User: How does this starting minibinder sit on its target, a GNAT family acetyltransferase from Yersinia?

Starting design: GYAAAREKIAAAAEEARARGEIDIDLAEQLYDIARDNGATLEELRQILREVMTKEEFDELFRR

Target: MMILRELTASELHAYKHFFVGEYAEDLATNYGYTQDKALSLAQLSFEQALPDGINTAENKIYCIENDHQRVGYLWYSVNDGGTCAFIKDFCVLPEFQQLGYGKRSLQILEQILVRQGIFEIKLRVAADNPRAKKLYEQLAFVITGYNMAKTLKSE

Folding the sequences together gives this model.
């Protein structure tokens, strides 16, 4: 049975370590930052988002569990109007990927949000993550735009 | 120090805001400003809370 269990205060340090490590690797890989800068920026992101830790207003962090086994994490924040949830982190641990846990966990989140009177979910998916994009499209997320960049060369 | 870093960070953030360029590249720029002016990471956090909205901060970091 799959559930979204609220992360406890005692689990927050381990989750922070996991999140910061993953985000720093992403920053180093996709933006070419040094390891130290990537770690500092990732830590800044987490600490700024959760100034009161697990008790930070308008934020909810879940451990995704299947049959009492942690298979991932799901973190969202709610906007000031209480109308929209933004997914700040969503991952299924590598050994549990491609087993339908991502889809099932998001469907559970949708039920939770609707019960709270929240009827819009937003997220950002990286261009190099087609598997996640496909999952979101299967769950009826729609693309609202593209951010595009071009590096120019000197003549 | 903190005051010099805050002044420069506020100016950079306002400039980025005017151009609609609040993103991870700005986050890196603000980090470098803080470091170059002797502000700690914790001081940078405090400055960001003073000069950016929650929505702008969410845009600053990739999700």
């Amino acid at each position: 049975m799959m559930i979204l269990r609220e992360l406890t205060a005692s689990e927050l340090h381990a989750y922070k370590h996991f999140f910061v490590g993953e985000y720093a690797e992403d920053l180093a890989t996709n933006y070419g930052y040094t390891q130290d800068k990537a770690l500092s920026l990732a830590q800044l992101s987490f600490e700024q988002a959760l100034p009161d830790g697990i008790n930070t207003a308008e934020n909810k962090i879940y451990c995704i569990e299947n049959d009492h086994q942690r298979v991932g994490y799901l973190w969202y924040s709610v906007n000031d109007g209480g109308t929209c949830a933004f997914i700040k982190d969503f991952c299924v641990l590598p050994e549990f990927q491609q087993l339908g846990y991502g889809k099932r966990s998001l469907q559970i989140l949708e039920q939770i949000l609707v019960r709270q009177g929240i009827f819009e979910i937003k997220l950002r998916v990286a261009a190099d993550n087609p598997r996640a994009k496909k999952l979101y499209e299967q769950l009826a997320f729609v693309i609202t735009g593209y951010n595009m960049a071009k590096t120019l060369k000197s003549e | 120090g903190y005051a010099a870093a805050r002044e420069k960070i506020a100016a950079a953030a306002e400039e980025a805001r005017a151009r609609g360029e609040i993103d991870i590249d700005l986050a890196e720029q603000l980090y470098d400003i803080a470091r170059d002016n002797g502000a700690t990471l914790e001081e940078l956090r405090q400055i960001l809370r003073e000069v950016m909205t929650k929505e702008e901060f969410d845009e600053l970091f990739r999700r």

Model: The binder's second helix lies against target Y31, Y33 and K37, and its third meets target L44. Its fourth helix and tail reach target F19, Y23, S45 and K88. However plausible they seem, the structures and binding effects here are all computed, not measured. Each variant is compared with its parent, the best design so far.

User: What does Y to F at position 31 do?

Model: This second-helix tyrosine rests against target K37, S40 and L41. The variant is predicted to bind worse. It has no reliable pose, so any role for the missing hydroxyl is unclear.

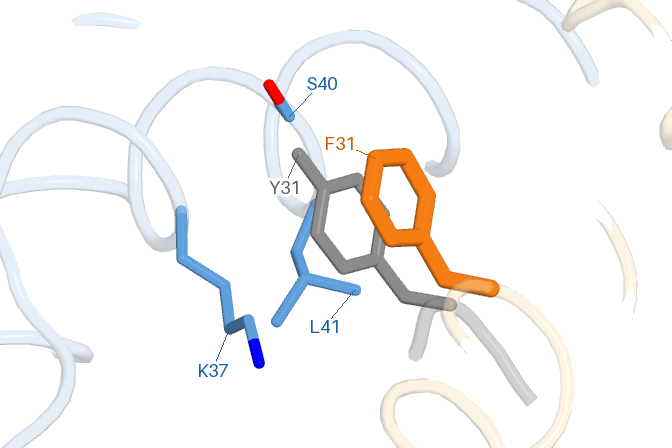
Y to F at position 31, with the old side chain gray, the new one orange, and target K37, S40 and L41 blue. These views use one predicted model apiece and draw its polar contacts as dashes; a bond that most other predictions lack is treated as absent in the text.

User: And E to L at position 28 with F to Y at position 61?

Model: E28 touches target Y33 and forms a salt bridge with K37, while F61 sits among target Y23, L41, L44 and S45. The pair underperforms badly in silico. With no dependable pose, the loss cannot be traced to either mutation.

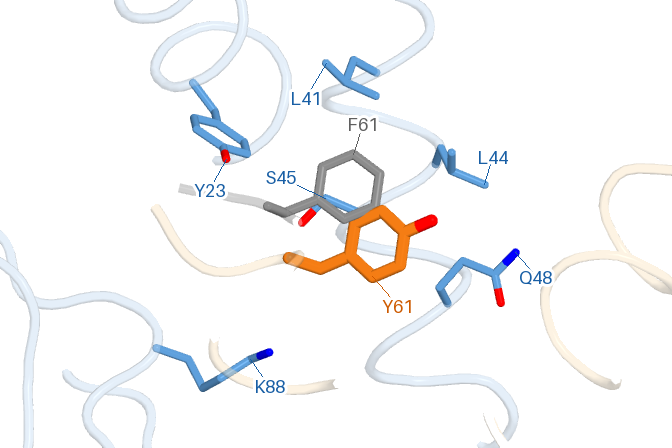
F to Y at position 61, near target Y23, L41, L44 and S45.

User: What about A to Y at position 27, E to K at position 28 and L to M at position 44?

Model: A27 grazes target L41, E28 pairs with target K37, and binder L44 meets target L44. Predicted binding is weaker. The binder shifts, with Y27 against target L41 and Q48, K28 against target L41, and M44 just reaching target Q48. Added bulk and a reversed charge may both disturb the fit.

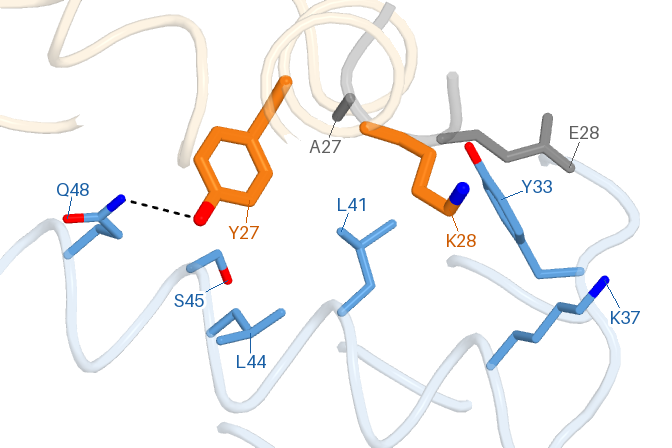
E to K at position 28 and A to Y at position 27, with target Y33, K37, L41 and Q48.

User: How does D to E at position 32 fare?

Model: D32, on the second helix, forms a salt bridge with target K37. The mutation is predicted to be neutral. E32 keeps the bridge and also leans on that lysine, suggesting that either acid serves.

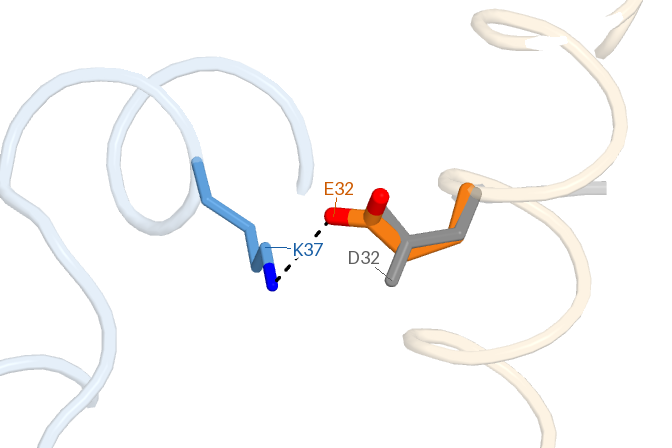
D to E at position 32, beside target K37.

User: And D to F at position 32?

Model: Replacing the same partner of target K37 this way is predicted to be deleterious. The pose is uncertain, but phenylalanine cannot form a salt bridge, so the charge probably matters.

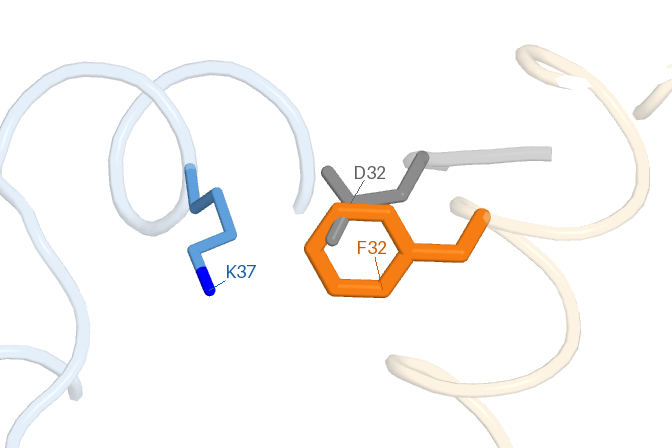
D to F at position 32, with target K37.

User: What of R to F at position 45, K to T at position 54 and R to K at position 63?

Model: R45 touches target L44 and E47, K54 hydrogen-bonds to the backbone of target V78, and R63 touches target F19. Computed binding hardly changes. F45 adds contact with target Q48, which T54 only brushes, and K63 adds target Y23 and a salt bridge to D89. Gains and losses may cancel.

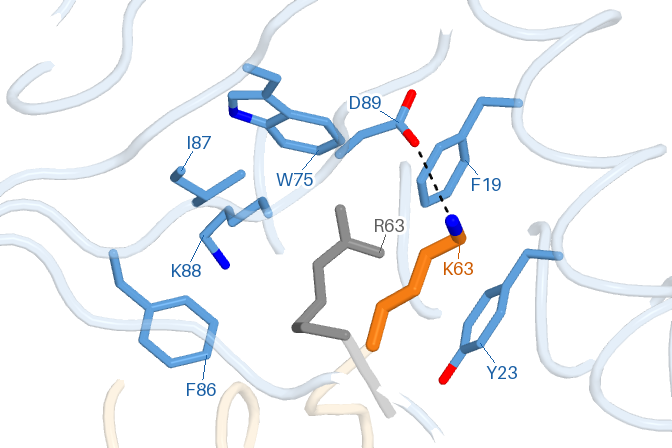
R to K at position 63, near target F19, Y23 and D89.

User: What happens with E to G at position 28 and R to N at position 45?

Model: E28 lies against target Y33 and K37, and R45 against target L44 and E47. This variant outperforms the start in silico and becomes the parent. The G28 backbone hydrogen-bonds to target K37, while N45 touches target L44 and hydrogen-bonds to Q48. Binder R35 also no longer sits near the like charge of target K37. Smaller side chains may let the helices settle, though neither mutation is isolated.

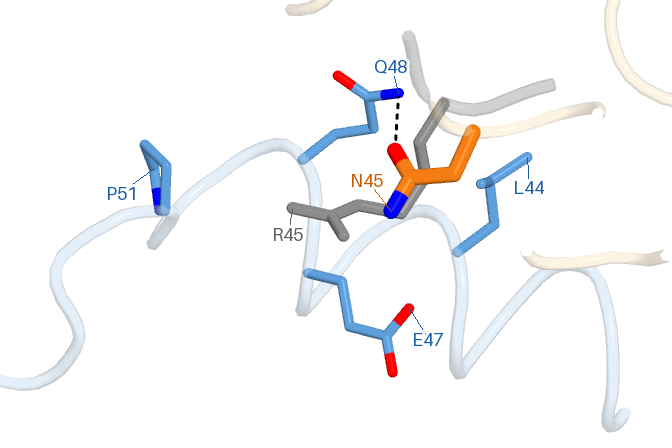
R to N at position 45, near target L44, E47 and Q48.

User: How about I to S at position 24 with R to S at position 63?

Model: I24 contacts target L27 and Y31. In this parent, R63 touches target F19 and Y23, pairs with D89 and has a backbone hydrogen bond to R124. The variant is predicted to bind more weakly. S24 loses target L27, and S63 makes only a backbone hydrogen bond to target Y31. Lost nonpolar surface and lost charge could each contribute.

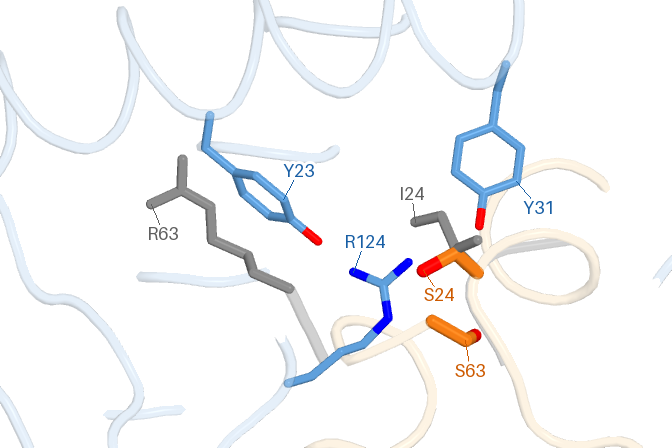
R to S at position 63 and I to S at position 24, with the old binder overlaid on the new pose near target Y23, Y31 and R124.

User: What does N to G at position 45 do?

Model: N45, on the third helix, touches target L44 and hydrogen-bonds to Q48. The mutation is predicted to be beneficial and is carried forward. G45 scarcely reaches either residue, but binder R49 now bonds to target Q48, and binder L41 meets target L44. Glycine usually costs helix stability, yet here it may make room for its neighbours to engage.

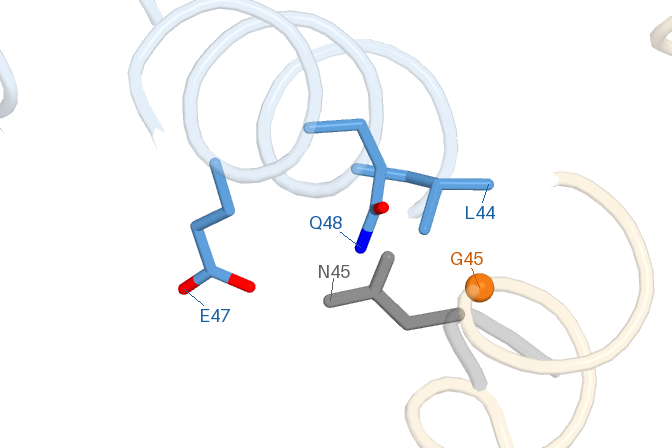
N to G at position 45, facing target L44, E47 and Q48.

User: And D to L at position 25 with R to K at position 63?

Model: D25 skims target Y31 and Y33, while R63 engages target F19, Y23 and D89. The pair is predicted to bind more tightly, making it the parent. L25 rests on target Y31, and K63 keeps the salt bridge while adding target E22. Leucine plausibly suits an aromatic face better than aspartate does, but the credit cannot be divided.

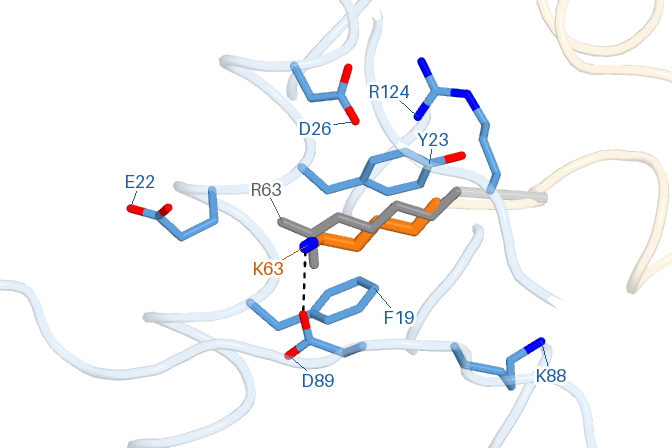
R to K at position 63, among target F19, E22, Y23 and D89.

User: What about L to V at position 25 and F to W at position 61?

Model: L25 touches target Y31, and F61 touches target Y23, L41, L44 and S45. In silico, the variant underperforms. V25 keeps its contact, but W61 loses target Y23, and binder F57 loses target S45 and A49. The larger ring may crowd the fourth helix.

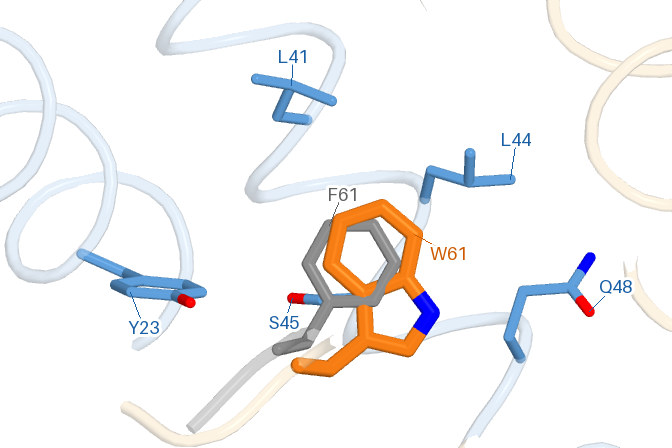
F to W at position 61, near target Y23, L41, L44 and S45.

User: How does E to N at position 55 compare?

Model: E55, on the fourth helix, has no consistent target contact. Predicted binding is about the same, and the parent stays. N55 only grazes target N79 and D80, as might be expected at the interface's edge.

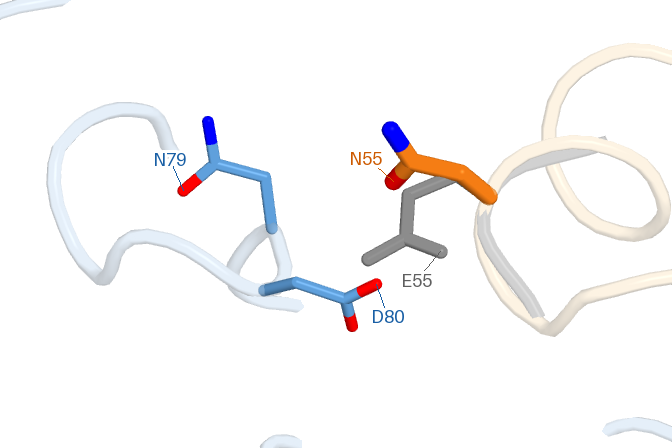
E to N at position 55, beside target N79 and D80.

User: What follows from L to Y at position 41 and F to P at position 61?

Model: Binder L41 meets target S40 and L44, and F61 spans target Y23, L41, L44 and S45. The combination is predicted to be strongly deleterious. Y41 hydrogen-bonds to target E47 and the L44 backbone, but P61 retains only target S45, and binder D58 loses its salt bridge to target K88. Proline may distort the fourth helix's end.

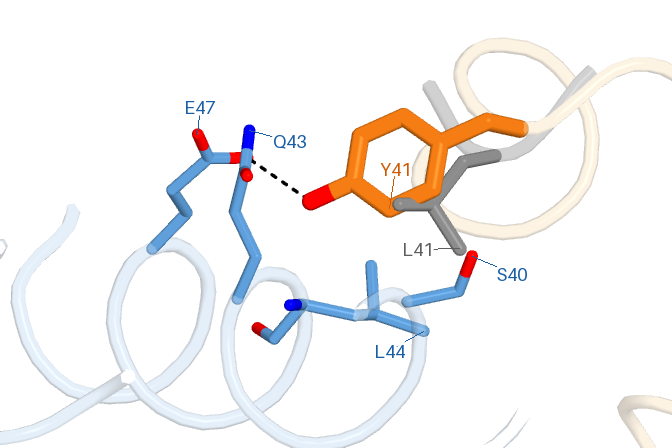
L to Y at position 41, with target S40, Q43, L44 and E47.

User: And F to I at position 57, F to L at position 61 and K to R at position 63?

Model: F57 covers target S45, Q48 and A49, F61 covers target Y23, L41, L44 and S45, and K63 meets target F19, E22, Y23 and D89. Predicted to bind better, this variant becomes the parent. I57 keeps target Q48. L61 touches target L44, S45 and Q48, with backbone hydrogen bonds to Y23 and S45. R63 bridges both target D26 and D89, and its backbone bonds to R124. Together, the slimmer side chains may help the tail reach both acids.

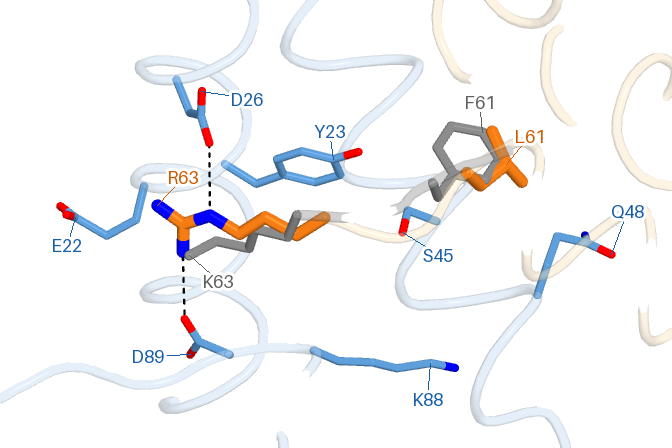
K to R at position 63 and F to L at position 61, near target Y23, D26, S45 and D89.

User: What of G to I at position 28 with R to T at position 49?

Model: The G28 backbone bonds to target K37, and R49 to target Q48. Binding is predicted to be far weaker. I28 touches target Y33 instead, T49 hardly reaches target Q48, and binder I24 loses its backbone bond to target Y33. Losing these three hydrogen bonds is a likely cause.

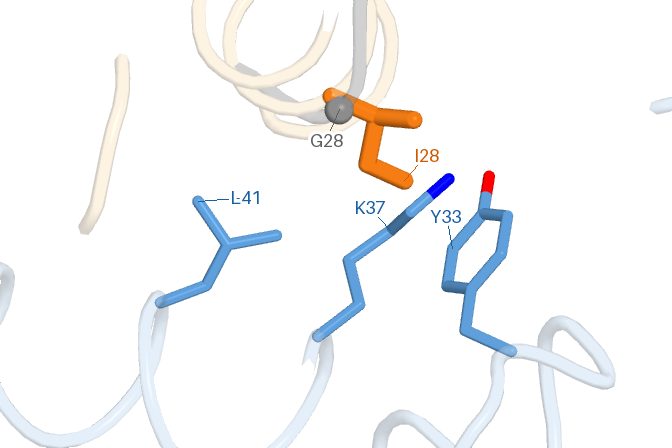
G to I at position 28, near target Y33, K37 and L41.

User: How about G to Y at position 28, D to S at position 32 and R to Y at position 63?

Model: G28 and D32 hold target K37, while R63 pairs with target D26 and D89. The variant underperforms by a wide margin in silico. No trustworthy pose emerges, though removing both charges and adding bulk could account for the result.

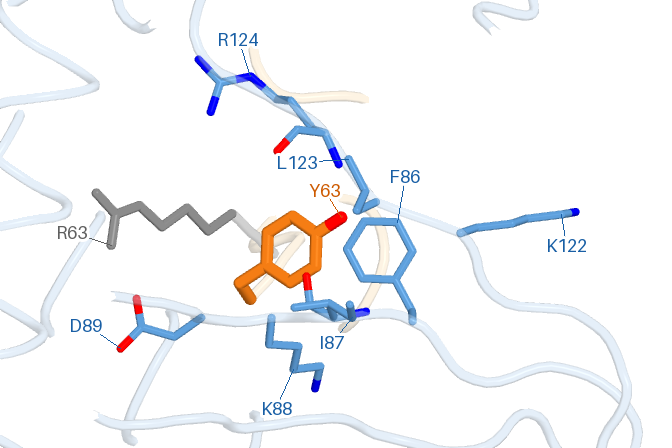
R to Y at position 63, with the variant overlaid on the earlier pose near target F86, D89 and R124.

User: What do Y to H at position 31, L to R at position 44 and E to L at position 55 do?

Model: Binder Y31 touches target K37 and S40, binder L44 meets target L44, and E55 lies near the like charge of target D80. The variant is predicted to bind much worse. The pose moves, with H31 against target K37 and L41, and neither R44 nor L55 in steady contact. A charge in the leucine cluster may unseat the third helix.

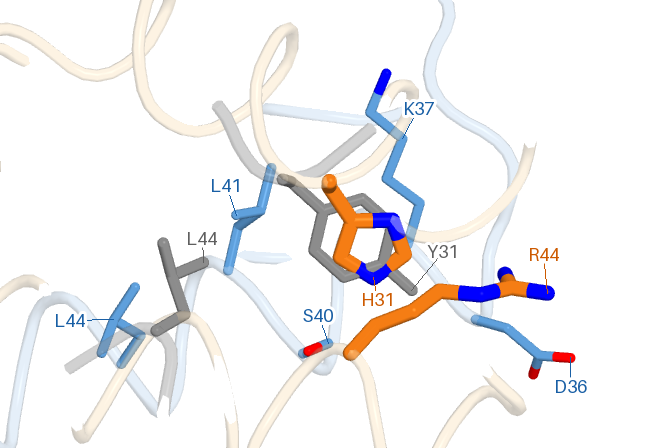
Y to H at position 31 and L to R at position 44, with target K37, S40, L41 and L44.

User: And R to I at position 62 with R to L at position 63?

Model: R62 touches target F86 and bonds through its backbone to Y23, while R63 bridges target D26 and D89. These mutations are predicted to be deleterious together. I62 rests on target K88, and L63 makes just a backbone bond to target Y23. A nonpolar tail probably suits this acidic patch poorly.

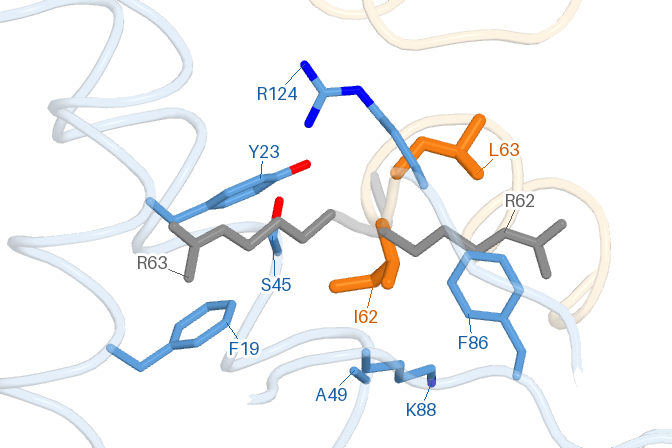
R to L at position 63 and R to I at position 62, near target Y23, F86 and K88.

User: What about I to M at position 24 and L to F at position 61?

Model: I24 lies against target L27 and Y31, and L61 against target L44, S45 and Q48. The pair underperforms in silico. M24 gains packing with target Y23 and Y33, but F61 loses target Q48 and the bond to S45, and binder R62 loses its bond to target Y23. The losses near the tail may outweigh the extra packing.

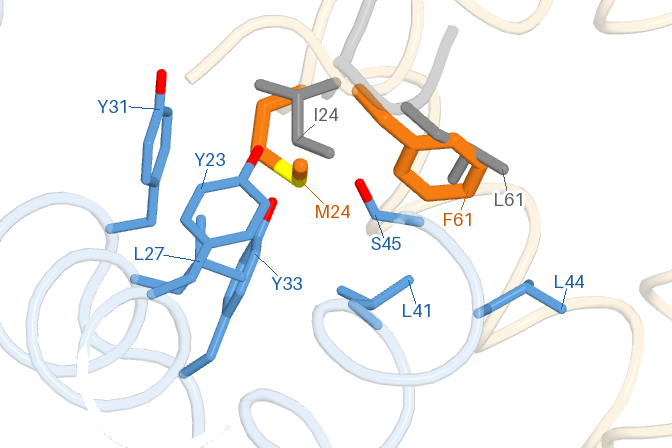
L to F at position 61 and I to M at position 24, with target Y23, L27, Y33 and S45.

User: Which design ranks best overall?

Model: The one carrying L25, G28, G45, I57 and L61, with arginine again at position 63. It is predicted to bind far better than the start, and its modelled interface is confident.

Final design: GYAAAREKIAAAAEEARARGEIDILLAGQLYDIARDNGATLEELGQILREVMTKEEIDELLRR

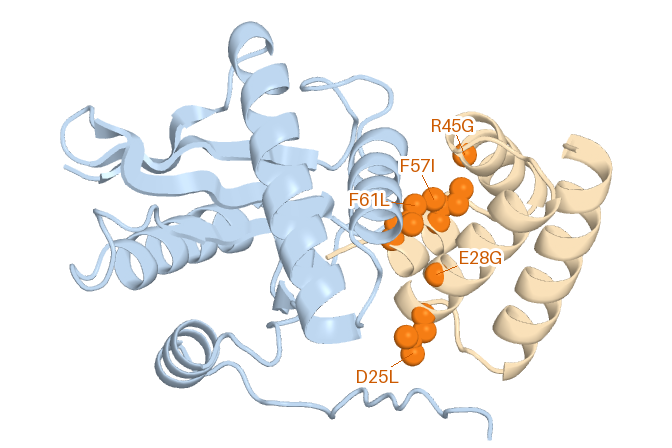
The final complex, with the target pale blue, the binder pale orange and side chains that differ from the start as orange spheres.

User: What does this target want from a binder?

Model: The predictions favor nonpolar side chains at binder positions 24 and 25 against target Y31, tyrosine at 31 against target K37 and S40, and leucines at 41 and 44 around target L44. They also favor matched charges: an acid at 32 for target K37 and a base at 63 for target D89, with arginine also reaching D26. Binder D58 pairs with target K88, though no variant tests it.

Small residues are favored where the helices approach the target: glycine at 28, glycine at 45 with binder R49 reaching target Q48, and moderate aliphatic side chains at 57 and 61. The predictions disfavor bulk at 28, a charge at 44, large rings or proline at 61, and uncharged residues at 32 or 63. Single mutations support the preferences at 31, 32 and 45, while the rest are inferred from combinations.